Reshaping a minibinder against AF_0241

The starting design is a helical minibinder of 66 residues that lies across strands and loops of AF_0241, an S-adenosyl-L-methionine-binding protein from Archaeoglobus fulgidus. All structures and outcomes here are computed predictions, untested by experiment.

Target sequence: MILKPIGVVKSPFKTQNDAPRQGRFSDAVSEIAIFDEYADGLHKIENLRHIIVLYWMDKASRDKLRVVPPGETEERGVFTTRSPSRPNPIGLCVVEILEVERNRLKVRWLDALDGSPVIDIKKYSPEIDCVNQLEGQQP

Starting binder: GSLSASDFFTLLNERLEKGKPPEDFDAFLDEYVAESGLDSPTDIEILREVFGNYSPEDFAALLANQ

The two are predicted to dock like this:
Amino acid sequence: MILKPIGVVKSPFKTQNDAPRQGRFSDAVSEIAIFDEYADGLHKIENLRHIIVLYWMDKASRDKLRVVPPGETEERGVFTTRSPSRPNPIGLCVVEILEVERNRLKVRWLDALDGSPVIDIKKYSPEIDCVNQLEGQQP
Amino acid sequence: GSLSASDFFTLLNERLEKGKPPEDFDAFLDEYVAESGLDSPTDIEILREVFGNYSPEDFAALLANQ
Repeated sequence: MILKPIGVVKSPFKTQNDAPRQGRFSDAVSEIAIFDEYADGLHKIENLRHIIVLYWMDKASRDKLRVVPPGETEERGVFTTRSPSRPNPIGLCVVEILEVERNRLKVRWLDALDGSPVIDIKKYSPEIDCVNQLEGQQP
Repeated sequence: GSLSASDFFTLLNERLEKGKPPEDFDAFLDEYVAESGLDSPTDIEILREVFGNYSPEDFAALLANQ
């Protein structure tokens, strides 16, 4: 299986030390630039406020299946974490669209490093993507 | 035949993983454009805008942490 980048991130984050630990806590503006051959996939994207961005975190350890997450003291399986150190280092961010200009999206809350490949974009649907922890809430 | 901006990005990443970042990114991209038939001014501008001012340290930061 081969994944083709559909675009590239332009962001103020040059190194992991520059990136926020949680994108939601940064007001930094990044740009998602989509290559011409995929630009038609952006049709009507200006009608969305929030999108899910999948991107590749180019250089992380990819041979480990256990990590010690930040602020923890014991190892646990990478699939119980959001660690970039995993077999396929796919980043996932919900971002807010600030501006759309042709094949370029200005967004906030993206935590990807500058130059990161964009793999895919999906609509954010709160009814699907936000799981309510309290079942059977009273009307 | 004709190759894409996505194919260029793959080639760049292969060089970075081998520890051989381009010494002159603009020349590297120009050579790819001439050889590949990539003719999208938009895609060429995107790649040059993102990577055109990268130093060796900037490329190393893309690969950092391992």

The binder's first and third helices cover a nonpolar patch around target Val8 and Phe35. Polar contacts ring this patch: binder Ser40 and Asp43 meet target Asp36, binder Glu49 pairs with target Arg104, and binder Tyr54 reaches target Asp114. Each mutant is made from and compared with the baseline, the best design so far.

Problem: Binder Glu49 forms a salt bridge with target Arg104 but sits near the like-charged Glu31. Does Glu49 to Gln reduce affinity?

Solution: Yes, predicted affinity decreases, and Glu49 stays. The mutant has no reliable pose to inspect, but the salt bridge may be worth more than the repulsion costs.

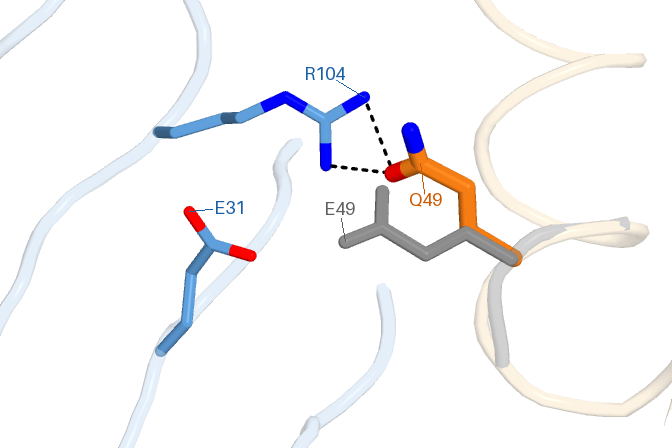
Binder Glu49 to Gln beside target Glu31 and Arg104, with the old side chain gray, the new one orange and target residues blue. The close-ups each come from a single predicted structure, whose polar contacts are dashed; the text follows the consensus of the predictions, so the two can differ.

Problem: Binder Ile46 rests against target Ala33 and Phe35. Does Ile46 to Glu leave binding better or worse?

Solution: Neither; modelled binding is about equal, so the baseline stands. The glutamate keeps target Ala33, leaves Phe35 and forms a salt bridge with Arg104, which may repay the lost packing.

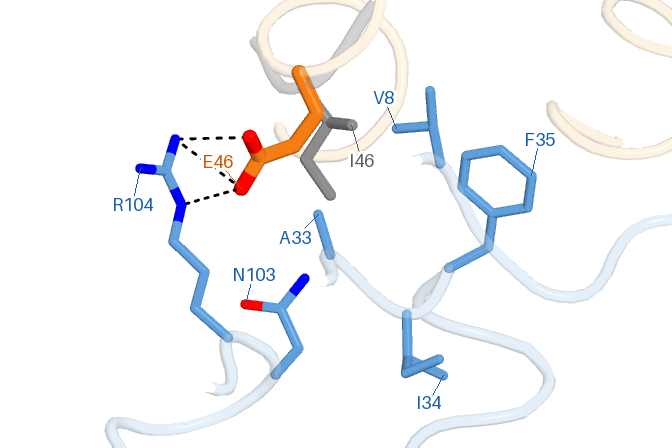
Binder Ile46 to Glu, with target Ala33, Phe35 and Arg104.

Problem: Binder Ser40 hydrogen-bonds to target Asp36, while binder Ile46 and Leu47 share target Phe35. How would Ser40 to Asn, Ile46 to Leu and Leu47 to Phe together change the interaction?

Solution: They are predicted to weaken it greatly, and none is kept. The binder cannot be placed with confidence, and no single substitution can be blamed.

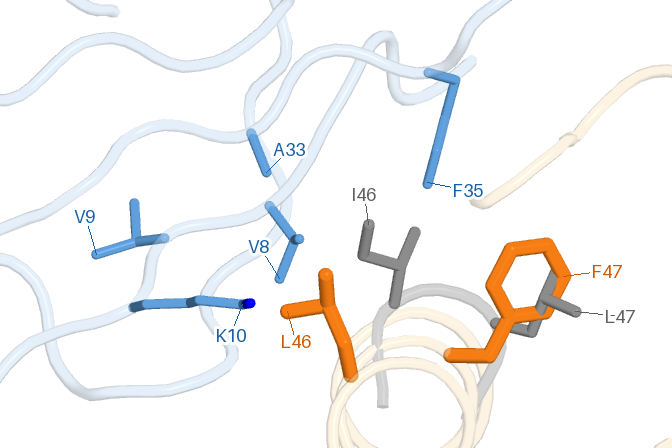
Binder Ile46 to Leu and Leu47 to Phe near target Val8, Ala33 and Phe35, with the old binder overlaid on the new pose.

Problem: Binder Ala5, at the start of the first helix, touches target Phe35. Does the Ala5 to Pro mutant bind less or more avidly?

Solution: About equally avidly, by prediction, so Ala5 remains. Proline, often tolerated in a helix's first turn, still touches target Phe35. Binder Ser4 and Ser6 lose hydrogen bonds, while contacts appear elsewhere.

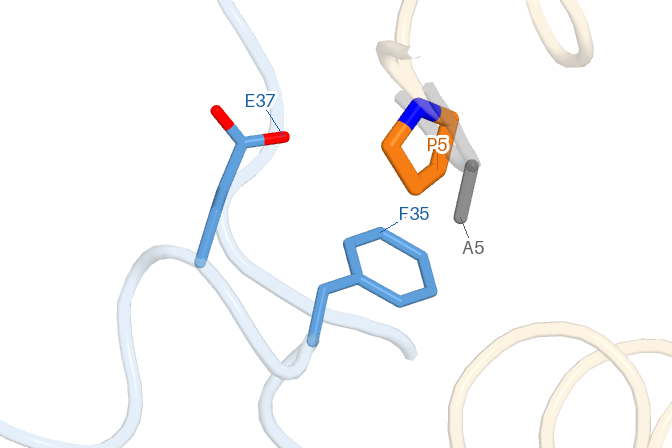
Binder Ala5 to Pro, with target Phe35 and Glu37.

Problem: Binder Glu17, farther along that helix, only grazes target Arg62. Does Glu17 to Arg reduce affinity?

Solution: No, predicted affinity increases, and this becomes the baseline. The arginine lies against target Asp58 and forms a salt bridge, which plausibly outweighs having the target's positive Arg62 nearby.

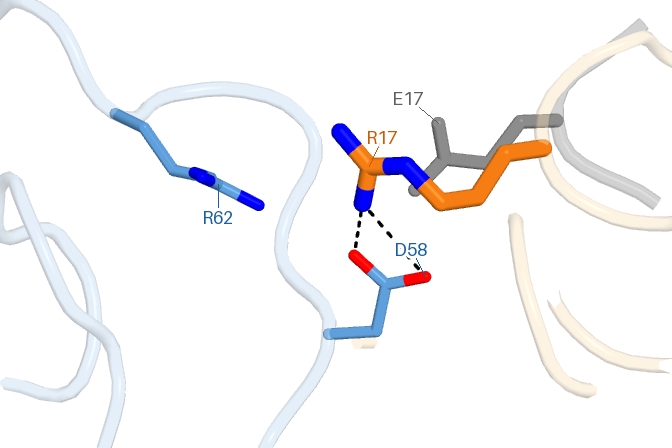
Binder Glu17 to Arg, with target Asp58 and Arg62.

Problem: Binder Phe9 nestles among target Pro5, Val8, Phe35 and Pro117. Is binding better or worse after Phe9 to Ser?

Solution: Worse in the prediction, so Phe9 stays. Serine reaches target Pro5 and Phe35 but loses Val8 and Pro117. It is probably too small and polar to fill this greasy hollow.

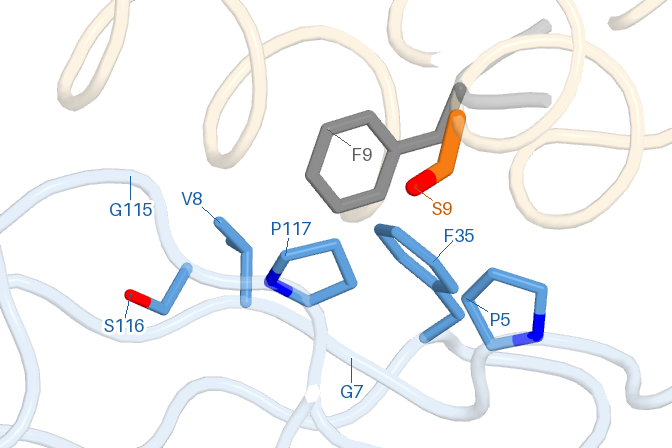
Binder Phe9 to Ser, with target Pro5, Val8, Phe35 and Pro117.

Problem: Binder Leu63, in the tail, just brushes target Asp58. How would Leu63 to Ala change the interaction?

Solution: Little change is predicted, and the baseline holds. The alanine's backbone hydrogen-bonds to target Asp58, while binder Arg17 loses its salt bridge there. The gains and losses may cancel.

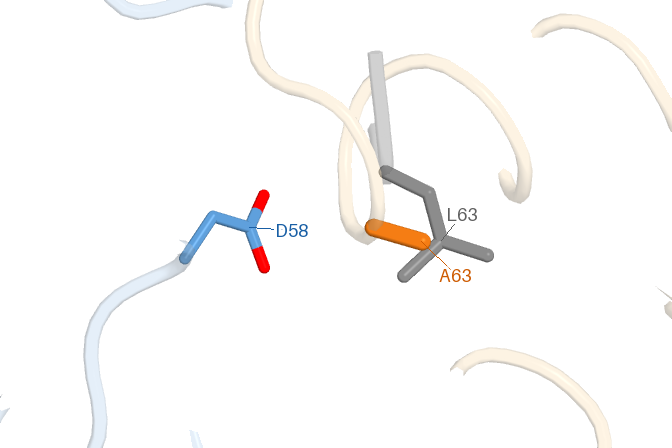
Binder Leu63 to Ala, with target Asp58.

Problem: Binder Thr42, early in the third helix, leans on target Asp36. Does the Thr42 to Ser mutant bind less or more avidly?

Solution: More avidly, as modelled, and Ser42 joins Arg17 in the baseline. Serine only skims target Asp36 and Asn103. Dropping a methyl group might ease crowding, but the contacts do not explain the gain.

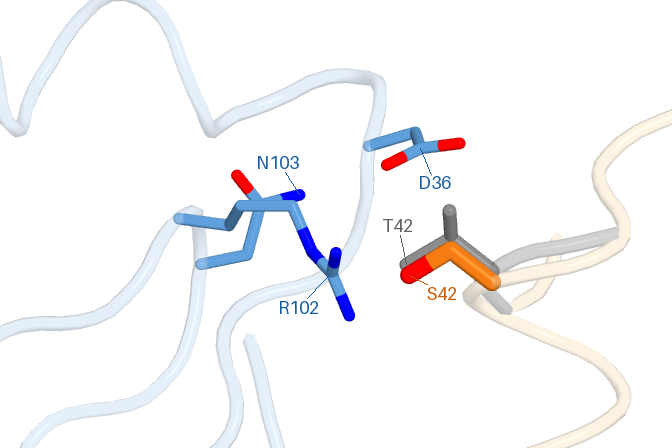
Binder Thr42 to Ser, with target Asp36, Arg102 and Asn103.

Problem: Binder Glu49 now forms salt bridges with target Lys10 and Arg104, still near Glu31. Does Glu49 to Gln reduce affinity on this baseline?

Solution: Yes, predicted affinity falls sharply, and Glu49 is retained. Glutamine hydrogen-bonds to target Arg104, but the salt bridges vanish. Since the side chains are similar in size, charge is the likely reason on both baselines.

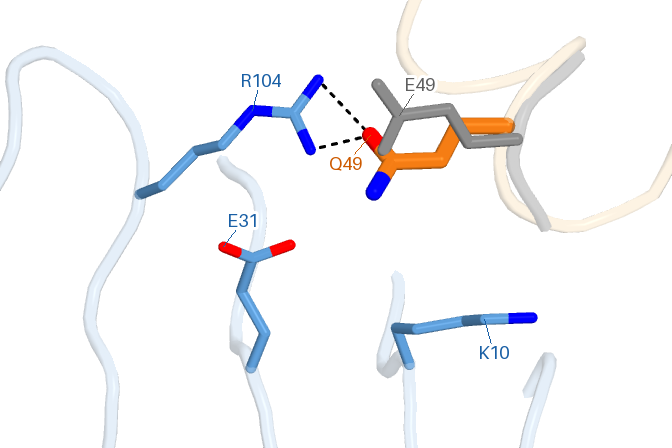
Binder Glu49 to Gln, with target Lys10, Glu31 and Arg104.

Problem: Binder Lys18 has no lasting target contact, binder Phe51 covers target Val8 and Gly115, and binder Tyr54 hydrogen-bonds to target Asp114. Do Lys18 to Ala, Phe51 to Tyr and Tyr54 to Phe leave binding better or worse?

Solution: Neither; computed binding is about equal, and none is adopted. Binder Tyr51 keeps its packing and adds a hydrogen bond to the backbone of target Gly115, while binder Phe54 merely rests on target Asp114. One hydroxyl may compensate for the other.

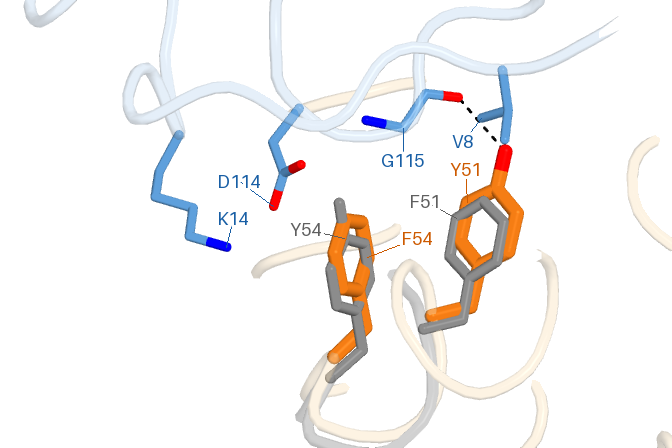
Binder Phe51 to Tyr and Tyr54 to Phe, with target Val8, Asp114 and Gly115.

Problem: Binder Ile46, Leu47 and Tyr54 meet target Ala33, Phe35 and Asp114, respectively. How would Ile46 to Leu, Leu47 to Phe and Tyr54 to Leu change the interaction?

Solution: They are expected to weaken it severely, so the baseline is unchanged. Binder Leu46 and Phe47 both touch the nonpolar patch, but Leu54 loses hold of target Asp114. The Leu46 and Phe47 pair also featured in an earlier large loss, hinting at a poor fit, though neither is tested alone.

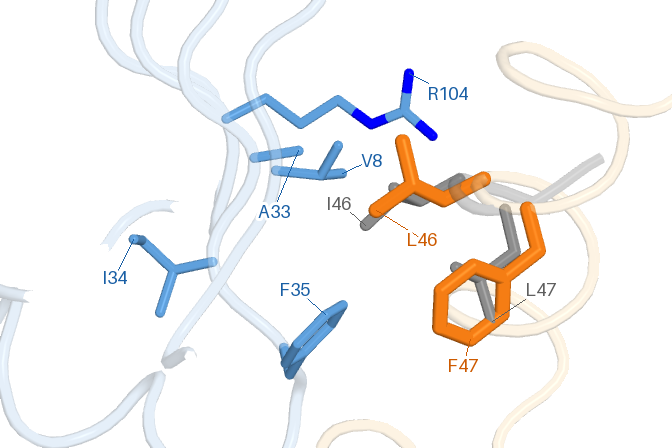
Binder Ile46 to Leu and Leu47 to Phe, with target Val8, Ala33 and Phe35.

Problem: Binder Leu12 and Phe59 make no consistent target contact, and binder Leu63 hardly reaches target Lys59. With Leu12 to Phe, Phe59 to Leu and Leu63 to Phe, does the mutant bind less or more avidly?

Solution: Slightly more avidly, by prediction, and all three enter the baseline. Binder Phe63 settles against target Asp58 and Gly115, while the other two stay off the interface. The added packing may help, but so might changes within the binder.

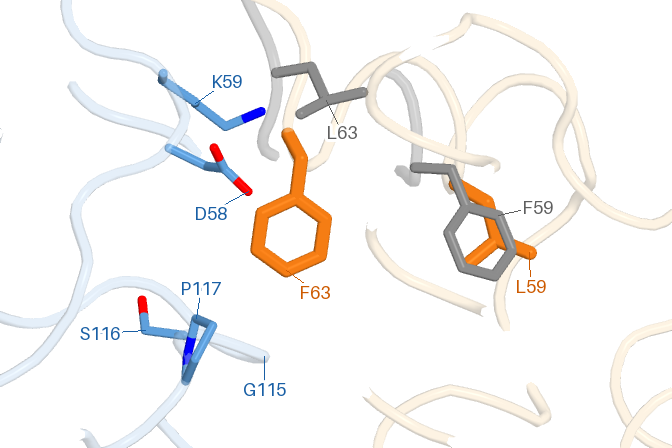
Binder Leu63 to Phe and Phe59 to Leu, with target Asp58, Lys59 and Gly115.

Problem: Binder Lys18 still has no regular partner on the target. Does Lys18 to Ala alone reduce affinity?

Solution: No, predicted affinity holds steady, and the baseline keeps Lys18. Alanine does not engage the target either, which probably explains the indifference.

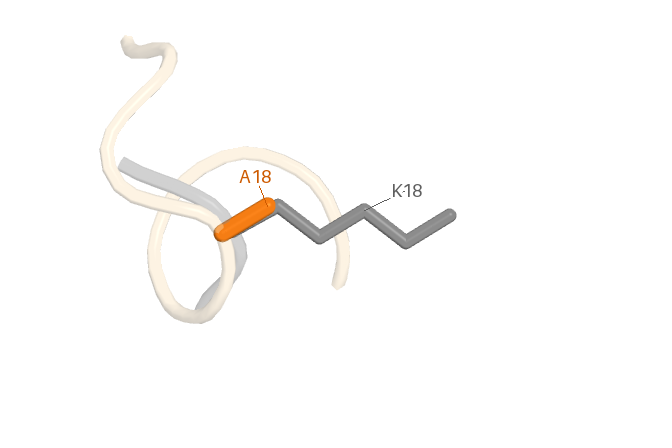
Binder Lys18 to Ala, with no target residue near enough to draw.

Problem: Binder Ser42 skims target Asp36 and Asn103, binder Phe51 covers target Val8 and Gly115, and binder Tyr54 hydrogen-bonds to target Asp114. Is binding better or worse after Ser42 to Thr, Phe51 to Tyr and Tyr54 to Phe?

Solution: Far worse, as computed, and all three are dropped. The aromatic residues trade hydrogen bonds as before. Binder Thr42 again leans on target Asp36, which loses its hydrogen bond to binder Ser40. Earlier results make threonine a suspect, but the baseline has since changed, and the combination may matter.

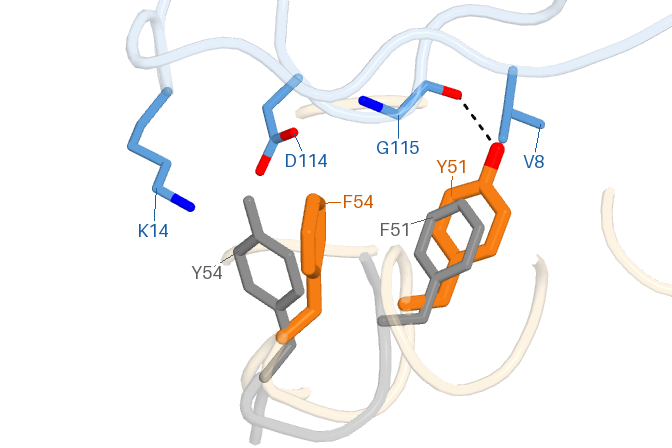
Binder Phe51 to Tyr and Tyr54 to Phe, with target Val8, Lys14, Asp114 and Gly115.

Problem: Binder Asp43 sits against target Phe35 and Asp36, hydrogen-bonding to the latter's backbone despite their like charges. How would Asp43 to Tyr change the interaction?

Solution: It is predicted to weaken it greatly, and Asp43 stays. No dependable pose emerges. A bulky ring may be unable to fit here and preserve the backbone hydrogen bond.

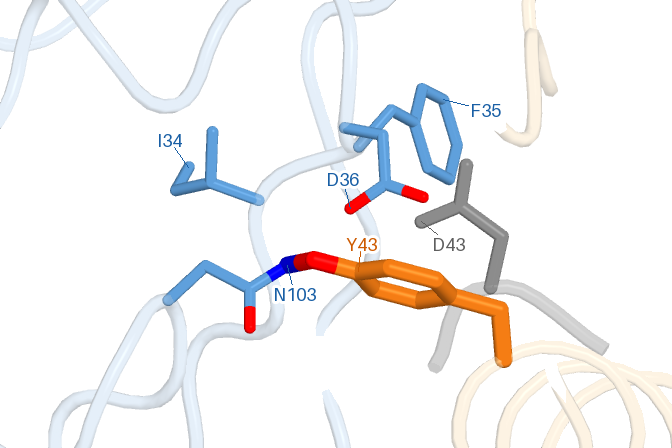
Binder Asp43 to Tyr, with target Ile34, Phe35, Asp36 and Asn103.

The best design overall carries Leu12 to Phe, Glu17 to Arg, Thr42 to Ser, Phe59 to Leu and Leu63 to Phe. It is predicted to bind far better than the start, with moderate confidence in its interface.

Final binder: GSLSASDFFTLFNERLRKGKPPEDFDAFLDEYVAESGLDSPSDIEILREVFGNYSPEDLAALFANQ

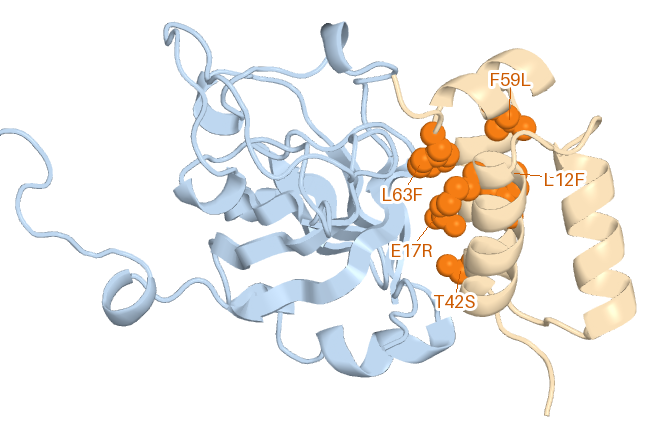
The final complex, with the target pale blue, the binder pale orange and side chains that differ from the start as orange spheres.

What does this target want? The predictions favor a nonpolar center, with a large side chain such as binder Phe9, supported by Leu47, Val50 and Phe51, over target Val8 and Phe35. Around it they favor matched charges, with binder Glu49 facing target Lys10 and Arg104, and binder Arg17 facing target Asp58. Near target Asp36 they prefer short polar side chains, namely binder Ser42 and Asp43. Binder Phe63 may add useful packing, while binder positions 5, 18 and 46 each tolerate the single substitution tried.

The predictions argue against shrinking binder Phe9 to serine, neutralizing Glu49 or putting tyrosine in place of Asp43. They also suggest caution about pairing Leu46 with Phe47 in the binder, and about giving up Tyr54's hydrogen bond, although those changes are seen only alongside others.